# Reading an antibody interface with the Bdm homolog

The surface this antibody Fv covers on the protein Bdm homolog of Escherichia coli O157:H7 is mostly helical, mixing acidic and amide side chains with hydrophobic patches. Every structure and outcome here is computed, not measured.

Target: MFTYYQAENSTAEPALVNAIEQGLRAEHGVVTEDDILMELTKWVEASDNDILSDIYQQTINYVVSGQHPTL

Starting design: VH: EVQLVQSGAEVKKPGESLKISCKGSGYTVLTQEIGWVRQMPGKGLEWMGDIKIVLGTTTYSEKFKVQVTISADKSISTAYLQWSSLKASDTAMYYCARLRIGTKPTEYSSKSYWGQGTLVTVSS VL: DIVMTQTPLSLSVTPGQPASISCRSSQSLLDSDGNNLLHWYLQKPGQSPQLLIYKASNRASGVPDRFSGSGSGTDFTLKISRVEAEDVGVYYCSQDYSDSITFGQGTKVEIK

HC and LC mark the binder's heavy and light chains, each numbered sequentially rather than by an antibody scheme. The starting design is the first running best.

## Variant 1

Q: HC Glu107 grazes target Met1 and Asp50, while LC Asp33 and Ser98 make no lasting contact. Does isoleucine in place of HC Glu107, with asparagine in place of LC Asp33 and threonine in place of LC Ser98, leave binding intact?

A: Yes, predicted binding is essentially untouched, and the running best stays. HC Ile107 only grazes target Asp50, while HC Lys104 and Thr106 lose contacts with the target's Ser47–Asp48 loop.

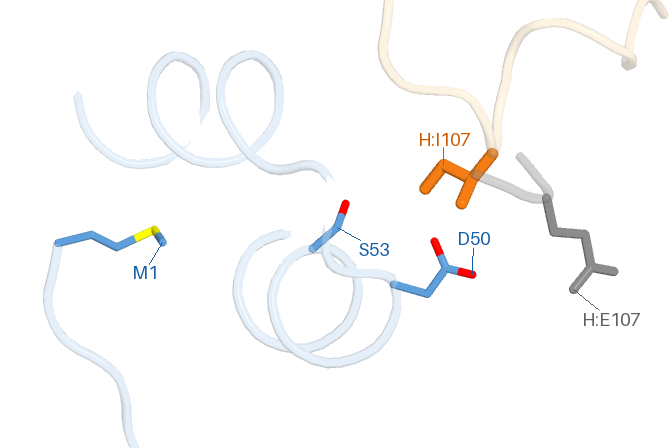
Isoleucine (orange) in place of HC Glu107 (gray), with target Met1, Asp50 and Ser53 (blue). Dashes in these pictures mark polar contacts in a single prediction; the text counts only contacts that most of the models share.

## Variant 2

Q: HC Glu33 and LC Asp33 lack lasting contacts, and HC Glu107 brushes target Met1 and Asp50. With tryptophan in place of HC Glu33, isoleucine in place of HC Glu107 and asparagine in place of LC Asp33, does the binder become less sticky?

A: No, it is predicted to be stickier and becomes the running best. HC Ile107 rests against target Asp50 and HC Tyr108 hydrogen-bonds to target Gln57, though HC Leu30 leaves target Val64. Neither HC Trp33 nor LC Asn33 engages the target. Shedding negative charge may suit this acidic surface, but no single change can claim the gain.

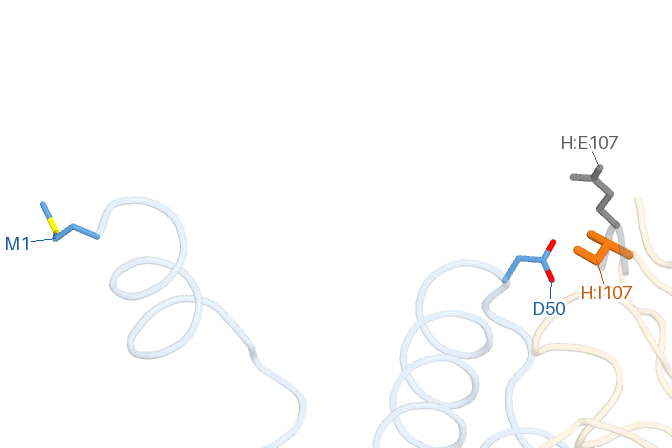
Isoleucine in place of HC Glu107, with target Met1 and Asp50.

## Variant 3

Q: HC Ser110 has no stable target contact. Does asparagine in its place retain, exceed or fall short of the running best's binding?

A: It retains predicted binding and is not kept. HC Asn110 gains no partner, while the HC Lys74 salt bridge to target Asp34 and the HC Tyr108 bond to target Gln57 disappear without evident cost.

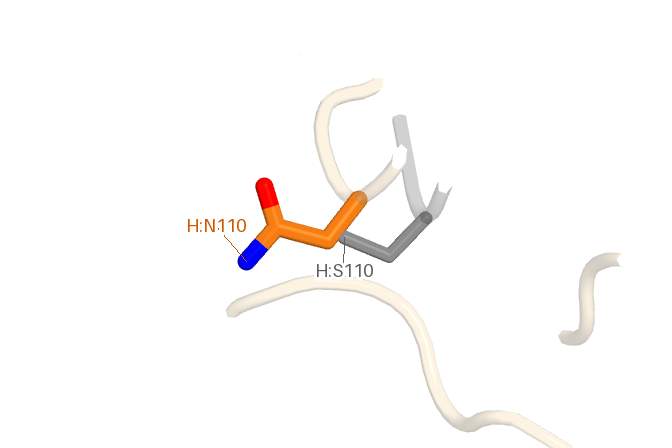
Asparagine in place of HC Ser110, with no target residue close enough to draw.

## Variant 4

Q: Does asparagine in place of HC Ser110, with valine in place of LC Ile101, impair binding? Neither old residue steadily touches the target.

A: No, modelled binding is left intact, and the running best stands. Neither new residue engages the target, which may explain the indifference.

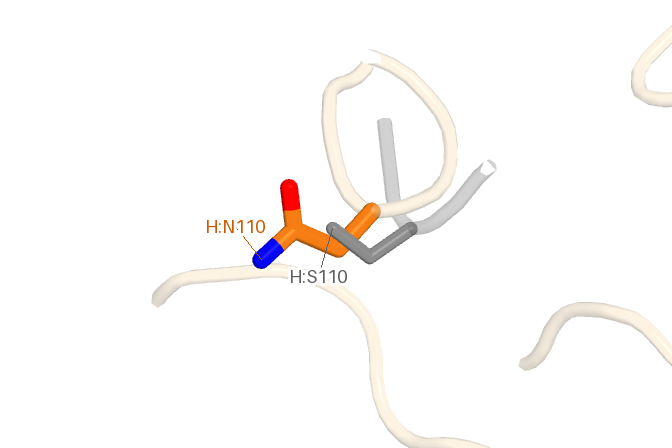
Asparagine in place of HC Ser110, with no target residue nearby.

## Variant 5

Q: HC Leu30 grazes target Ile60 and Asn61, HC Lys104 grazes target Glu45, Ala46 and Asp48, and HC Tyr108 hydrogen-bonds to target Gln57. How does binding respond to tyrosines in place of HC Leu30 and Lys104, plus asparagine in place of HC Tyr108?

A: Predicted binding erodes severely, and the changes are dropped. No reliable pose emerges, so new contacts cannot be read. Added bulk, lost positive charge or the lost aromatic ring could each contribute.

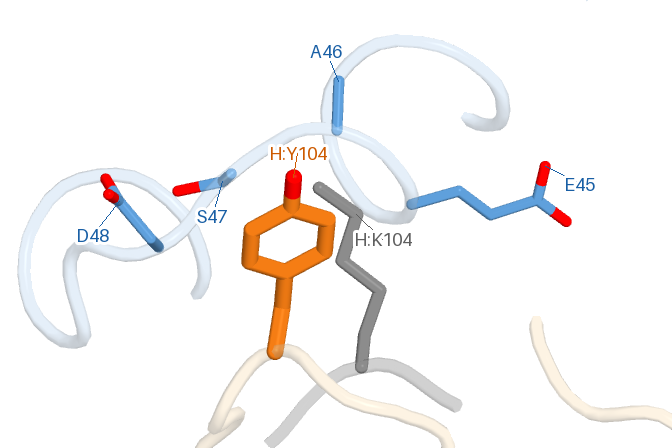
Tyrosine in place of HC Lys104, with target Glu45, Ala46, Ser47 and Asp48.

## Variant 6

Q: HC Leu30 brushes target Ile60 and Asn61, HC Lys52 forms a salt bridge with target Glu45, and HC Val54 nestles against target Leu37 and Ile60. With threonine, histidine and tryptophan in their respective places, is this predicted to be the better binder?

A: No, it is predicted far worse and is discarded. Its placement is uncertain, but mostly neutral histidine probably cannot sustain the salt bridge, and tryptophan may overfill valine's space.

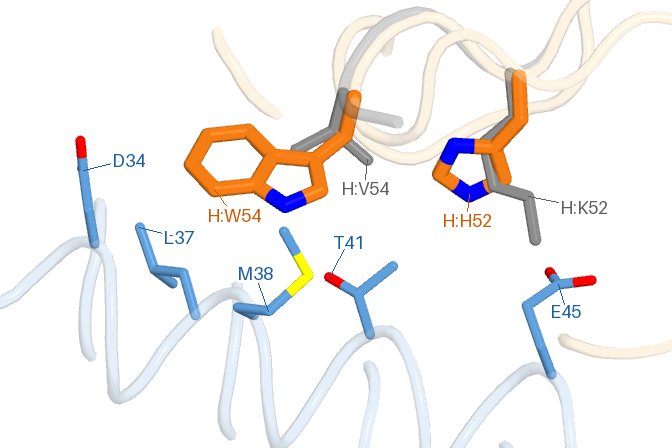
Tryptophan in place of HC Val54 and histidine in place of HC Lys52, the old binder overlaid on the new pose, with target Asp34, Leu37, Met38, Thr41 and Glu45.

## Variant 7

Q: HC Tyr27 hydrogen-bonds to target Asp54 and lies against target Gln57, Gln58 and Asn61, while HC Leu30 skims target Ile60 and Asn61. Does arginine in place of HC Tyr27, with tyrosine in place of HC Leu30, leave binding intact?

A: No, predicted binding is greatly impaired, and neither change is kept. There is no trustworthy pose. Arginine may be unable to reproduce tyrosine's flat packing, but HC Tyr30, shared with variant 5, is also a suspect.

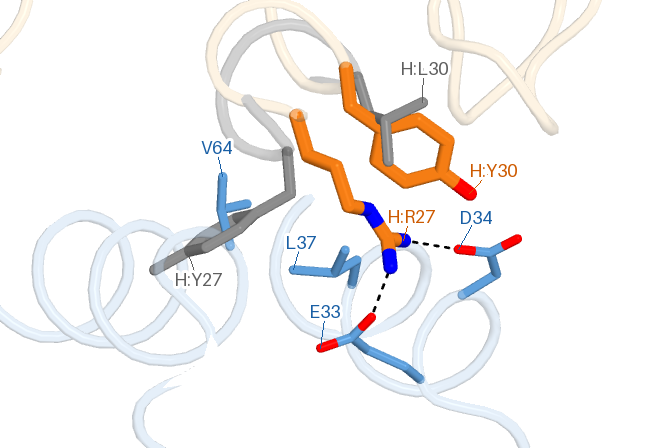
Arginine in place of HC Tyr27 and tyrosine in place of HC Leu30, the old binder overlaid on the new pose, with target Glu33, Asp34, Leu37 and Val64.

## Variant 8

Q: HC Ile107 rests on target Asp50, HC Tyr108 bonds to target Gln57, and HC Lys111 has no regular partner. With glutamates in place of HC Ile107 and Lys111, and aspartate in place of HC Tyr108, does the binder become less sticky?

A: Yes, it is predicted less sticky, so the running best holds. HC Glu107 hydrogen-bonds to target Ser53 but sits near the like-charged target Asp50, and HC Asp108 and Glu111 find no partner. The combined negative charge plausibly repels this acidic surface.

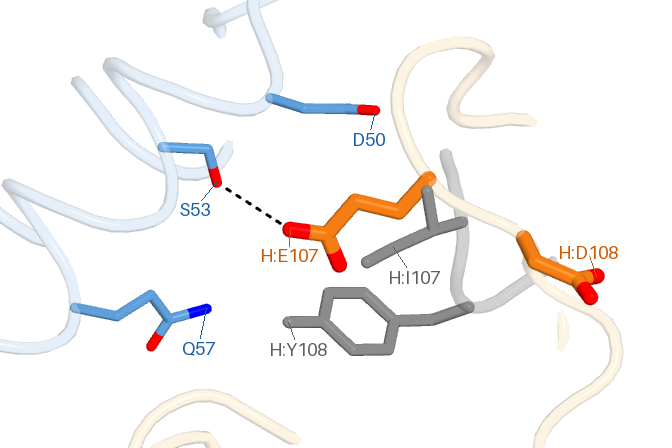
Glutamate in place of HC Ile107 and aspartate in place of HC Tyr108, with target Asp50, Ser53 and Gln57.

## Variant 9

Q: HC Tyr27 engages target Asp54, Gln57, Gln58 and Asn61, HC Val54 meets target Leu37 and Ile60, and HC Lys104 skims target Glu45, Ala46 and Asp48. With asparagine, leucine and glutamate in their respective places, does binding match, exceed or fall short of the running best?

A: It is predicted to fall far short, and the variant is set aside. Without a dependable pose, losing the ring and reversing a charge beside target acids are only plausible causes.

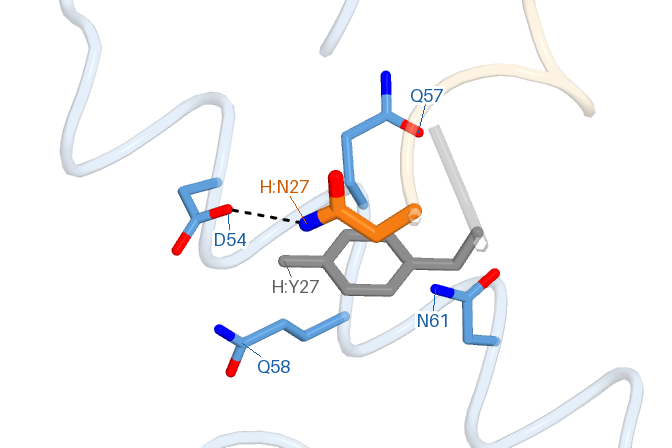
Asparagine in place of HC Tyr27, with target Asp54, Gln57, Gln58 and Asn61.

## Variant 10

Q: HC Ile107 contacts target Asp50, HC Tyr108 bonds to target Gln57, and LC Asn33 lacks a partner. Do glutamates in place of HC Ile107 and Tyr108, with aspartate in place of LC Asn33, impair binding?

A: No, computed binding is left intact, though the changes are not adopted. None of the new residues holds a contact, so the old contacts look dispensable. Added negative charge is evidently not always costly, and the loss in variant 8 may instead involve HC Asp108 or Glu111.

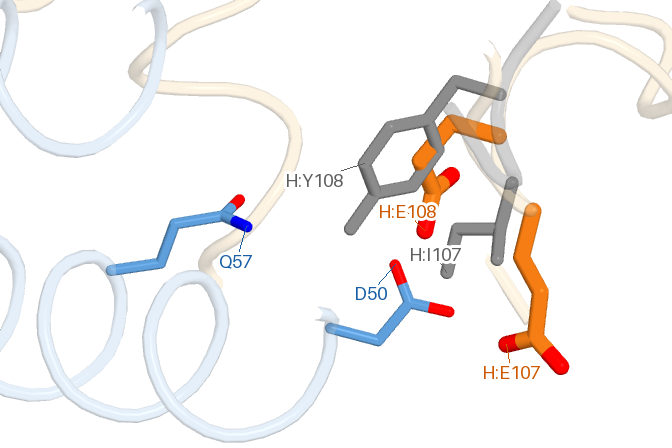
Glutamates in place of HC Ile107 and Tyr108, with target Asp50 and Gln57.

## Variant 11

Q: LC Ser98 makes no lasting target contact. How does threonine in its place alter binding?

A: It erodes predicted binding and is dropped. LC Thr98 makes no lasting contact either, yet HC Leu55 loses target Met38 and Thr41, and HC Lys74 loses its bridge to target Asp34. The extra methyl group may act indirectly by shifting the loops, and might have masked a gain in variant 1.

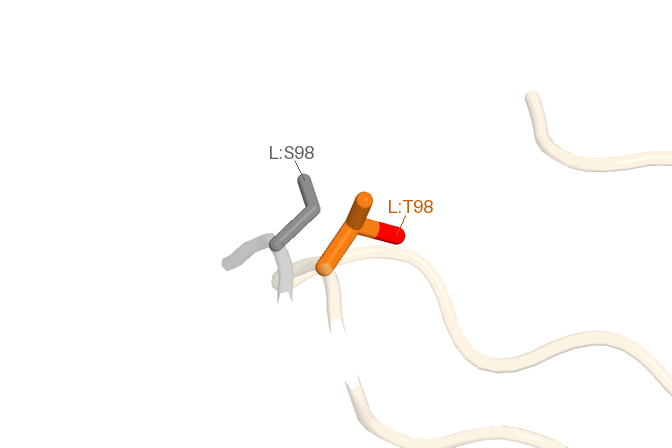
Threonine in place of LC Ser98, with no target residue nearby.

## Variant 12

Q: Neither HC Gly102 nor LC Ile101 steadily touches the target. With lysine in place of HC Gly102 and valine in place of LC Ile101, is this predicted to be the better binder?

A: Yes, it is predicted better and becomes the running best. Neither new residue holds a contact, but HC Pro105 now settles against target Val44. A reshaped loop or longer-range attraction to the target's acids could be responsible.

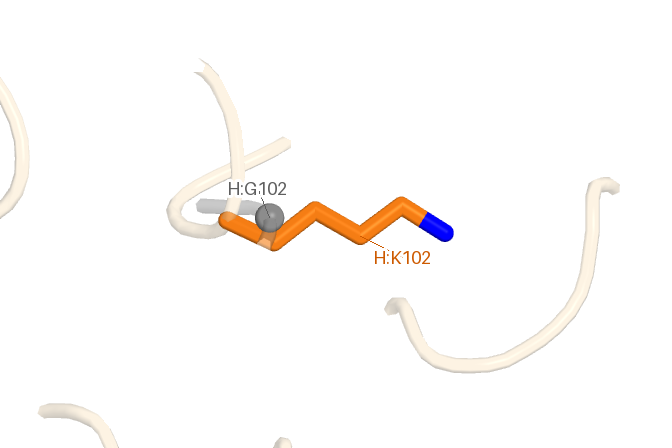
Lysine in place of HC Gly102, with no target residue close enough to draw.

## Variant 13

Q: HC Ser110 still has no target partner. Does asparagine in its place leave binding intact in this running best?

A: Yes, and it slightly improves predicted binding, so it is carried forward. HC Asn110 gains no partner and HC Thr28 loses contact with target Gln57, so contacts do not explain the gain. This design differs from variant 4 only by HC Lys102, which suggests that the lysine helps.

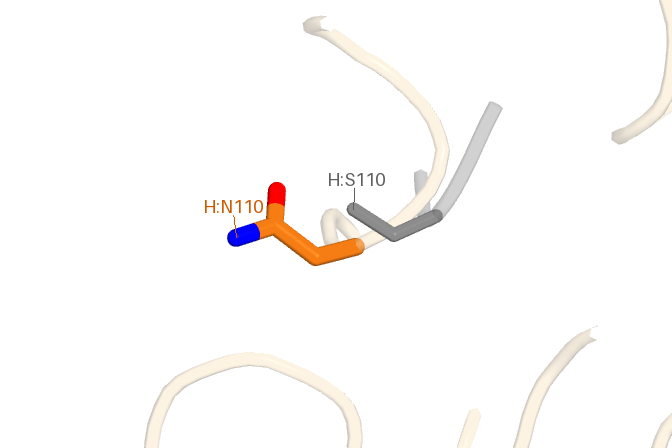
Asparagine in place of HC Ser110, with no target residue in view.

## Variant 14

Q: HC Lys104 now lies against target Glu45 and forms a salt bridge with target Asp48, HC Ile107 rests on target Asp50, and HC Tyr108 bonds to target Gln57. With asparagine, arginine and histidine in their respective places, does the binder become less sticky?

A: Yes, it is predicted far less sticky and is discarded. HC Arg107 bridges to target Asp50 and Asp54, but HC Asn104 disengages and HC His108 only grazes target Asp54. Packing around HC Tyr27 and Leu30 also shifts. Since variant 10 tolerates replacing HC Ile107 and Tyr108, losing HC Lys104 is a likely cause, though it is not isolated.

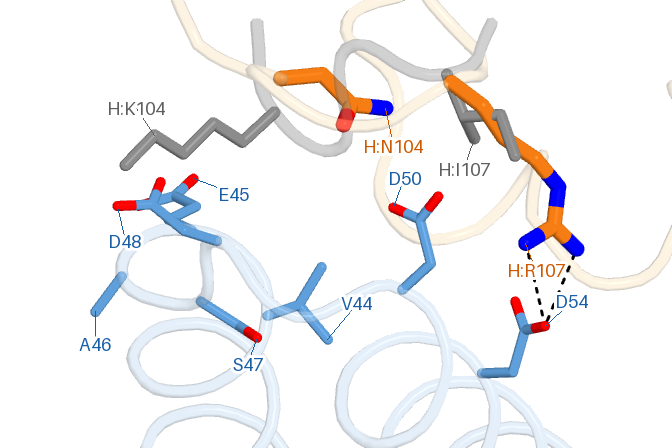
Asparagine in place of HC Lys104 and arginine in place of HC Ile107, with target residues including Glu45, Asp48, Asp50 and Asp54.

## Variant 15

Q: HC Tyr27 holds target Asp54, Gln57, Gln58 and Asn61, HC Val54 meets target Leu37 and Ile60, and HC Lys104 engages target Glu45 and Asp48. With asparagine, isoleucine and tyrosine in their respective places, does binding match, exceed or fall short of the running best?

A: Modelled binding falls far short, and nothing is kept. The pose is unresolved. Giving up both ring packing and a salt bridge probably matters more than one extra carbon at HC position 54, but the effects cannot be separated.

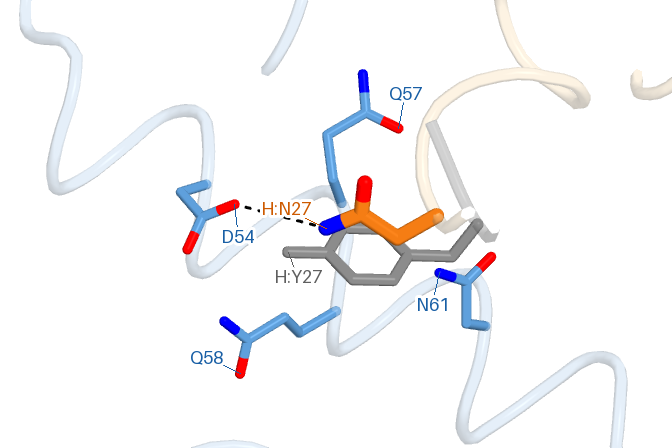
Asparagine in place of HC Tyr27, with target Asp54, Gln57, Gln58 and Asn61.

## What this target asks of a binder

The overall best is variant 13, predicted to bind far better than the start, with moderate confidence in its interface. It carries HC Trp33, Lys102, Ile107 and Asn110, plus LC Asn33 and Val101.

Final design: VH: EVQLVQSGAEVKKPGESLKISCKGSGYTVLTQWIGWVRQMPGKGLEWMGDIKIVLGTTTYSEKFKVQVTISADKSISTAYLQWSSLKASDTAMYYCARLRIKTKPTIYSNKSYWGQGTLVTVSS VL: DIVMTQTPLSLSVTPGQPASISCRSSQSLLDSNGNNLLHWYLQKPGQSPQLLIYKASNRASGVPDRFSGSGSGTDFTLKISRVEAEDVGVYYCSQDYSDSVTFGQGTKVEIK

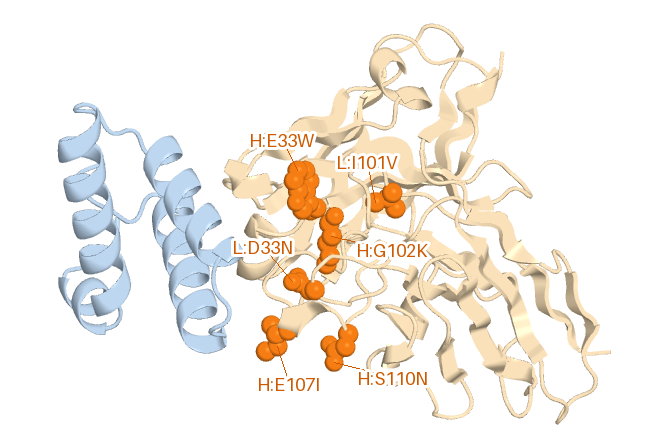
The final complex, with the target pale blue, the binder pale orange and side chains that differ from the start as orange spheres.

The heavy chain carries the modelled interface. The predictions favor a hydrogen-bonding aromatic at HC position 27, near target Asp54, and a small polar HC Thr31 beside target Gln57. Aliphatic HC Leu30, Val54 and Leu55 cover the patch around target Leu37, Met38 and Ile60. HC Lys52, Lys74 and Lys104 pair with target Glu45, Asp34 and Asp48, respectively. These preferences rest on contacts and grouped changes, not on single substitutions.

Around that core, the predictions generally favor a less negative binder, although HC positions 107 and 108 tolerate glutamate and new salt bridges guarantee nothing. They disfavor threonine at LC position 98, acids at HC positions 107, 108 and 111 together, and combinations that remove HC Tyr27, Lys52 or Lys104 or put large aromatics at HC positions 30 or 54.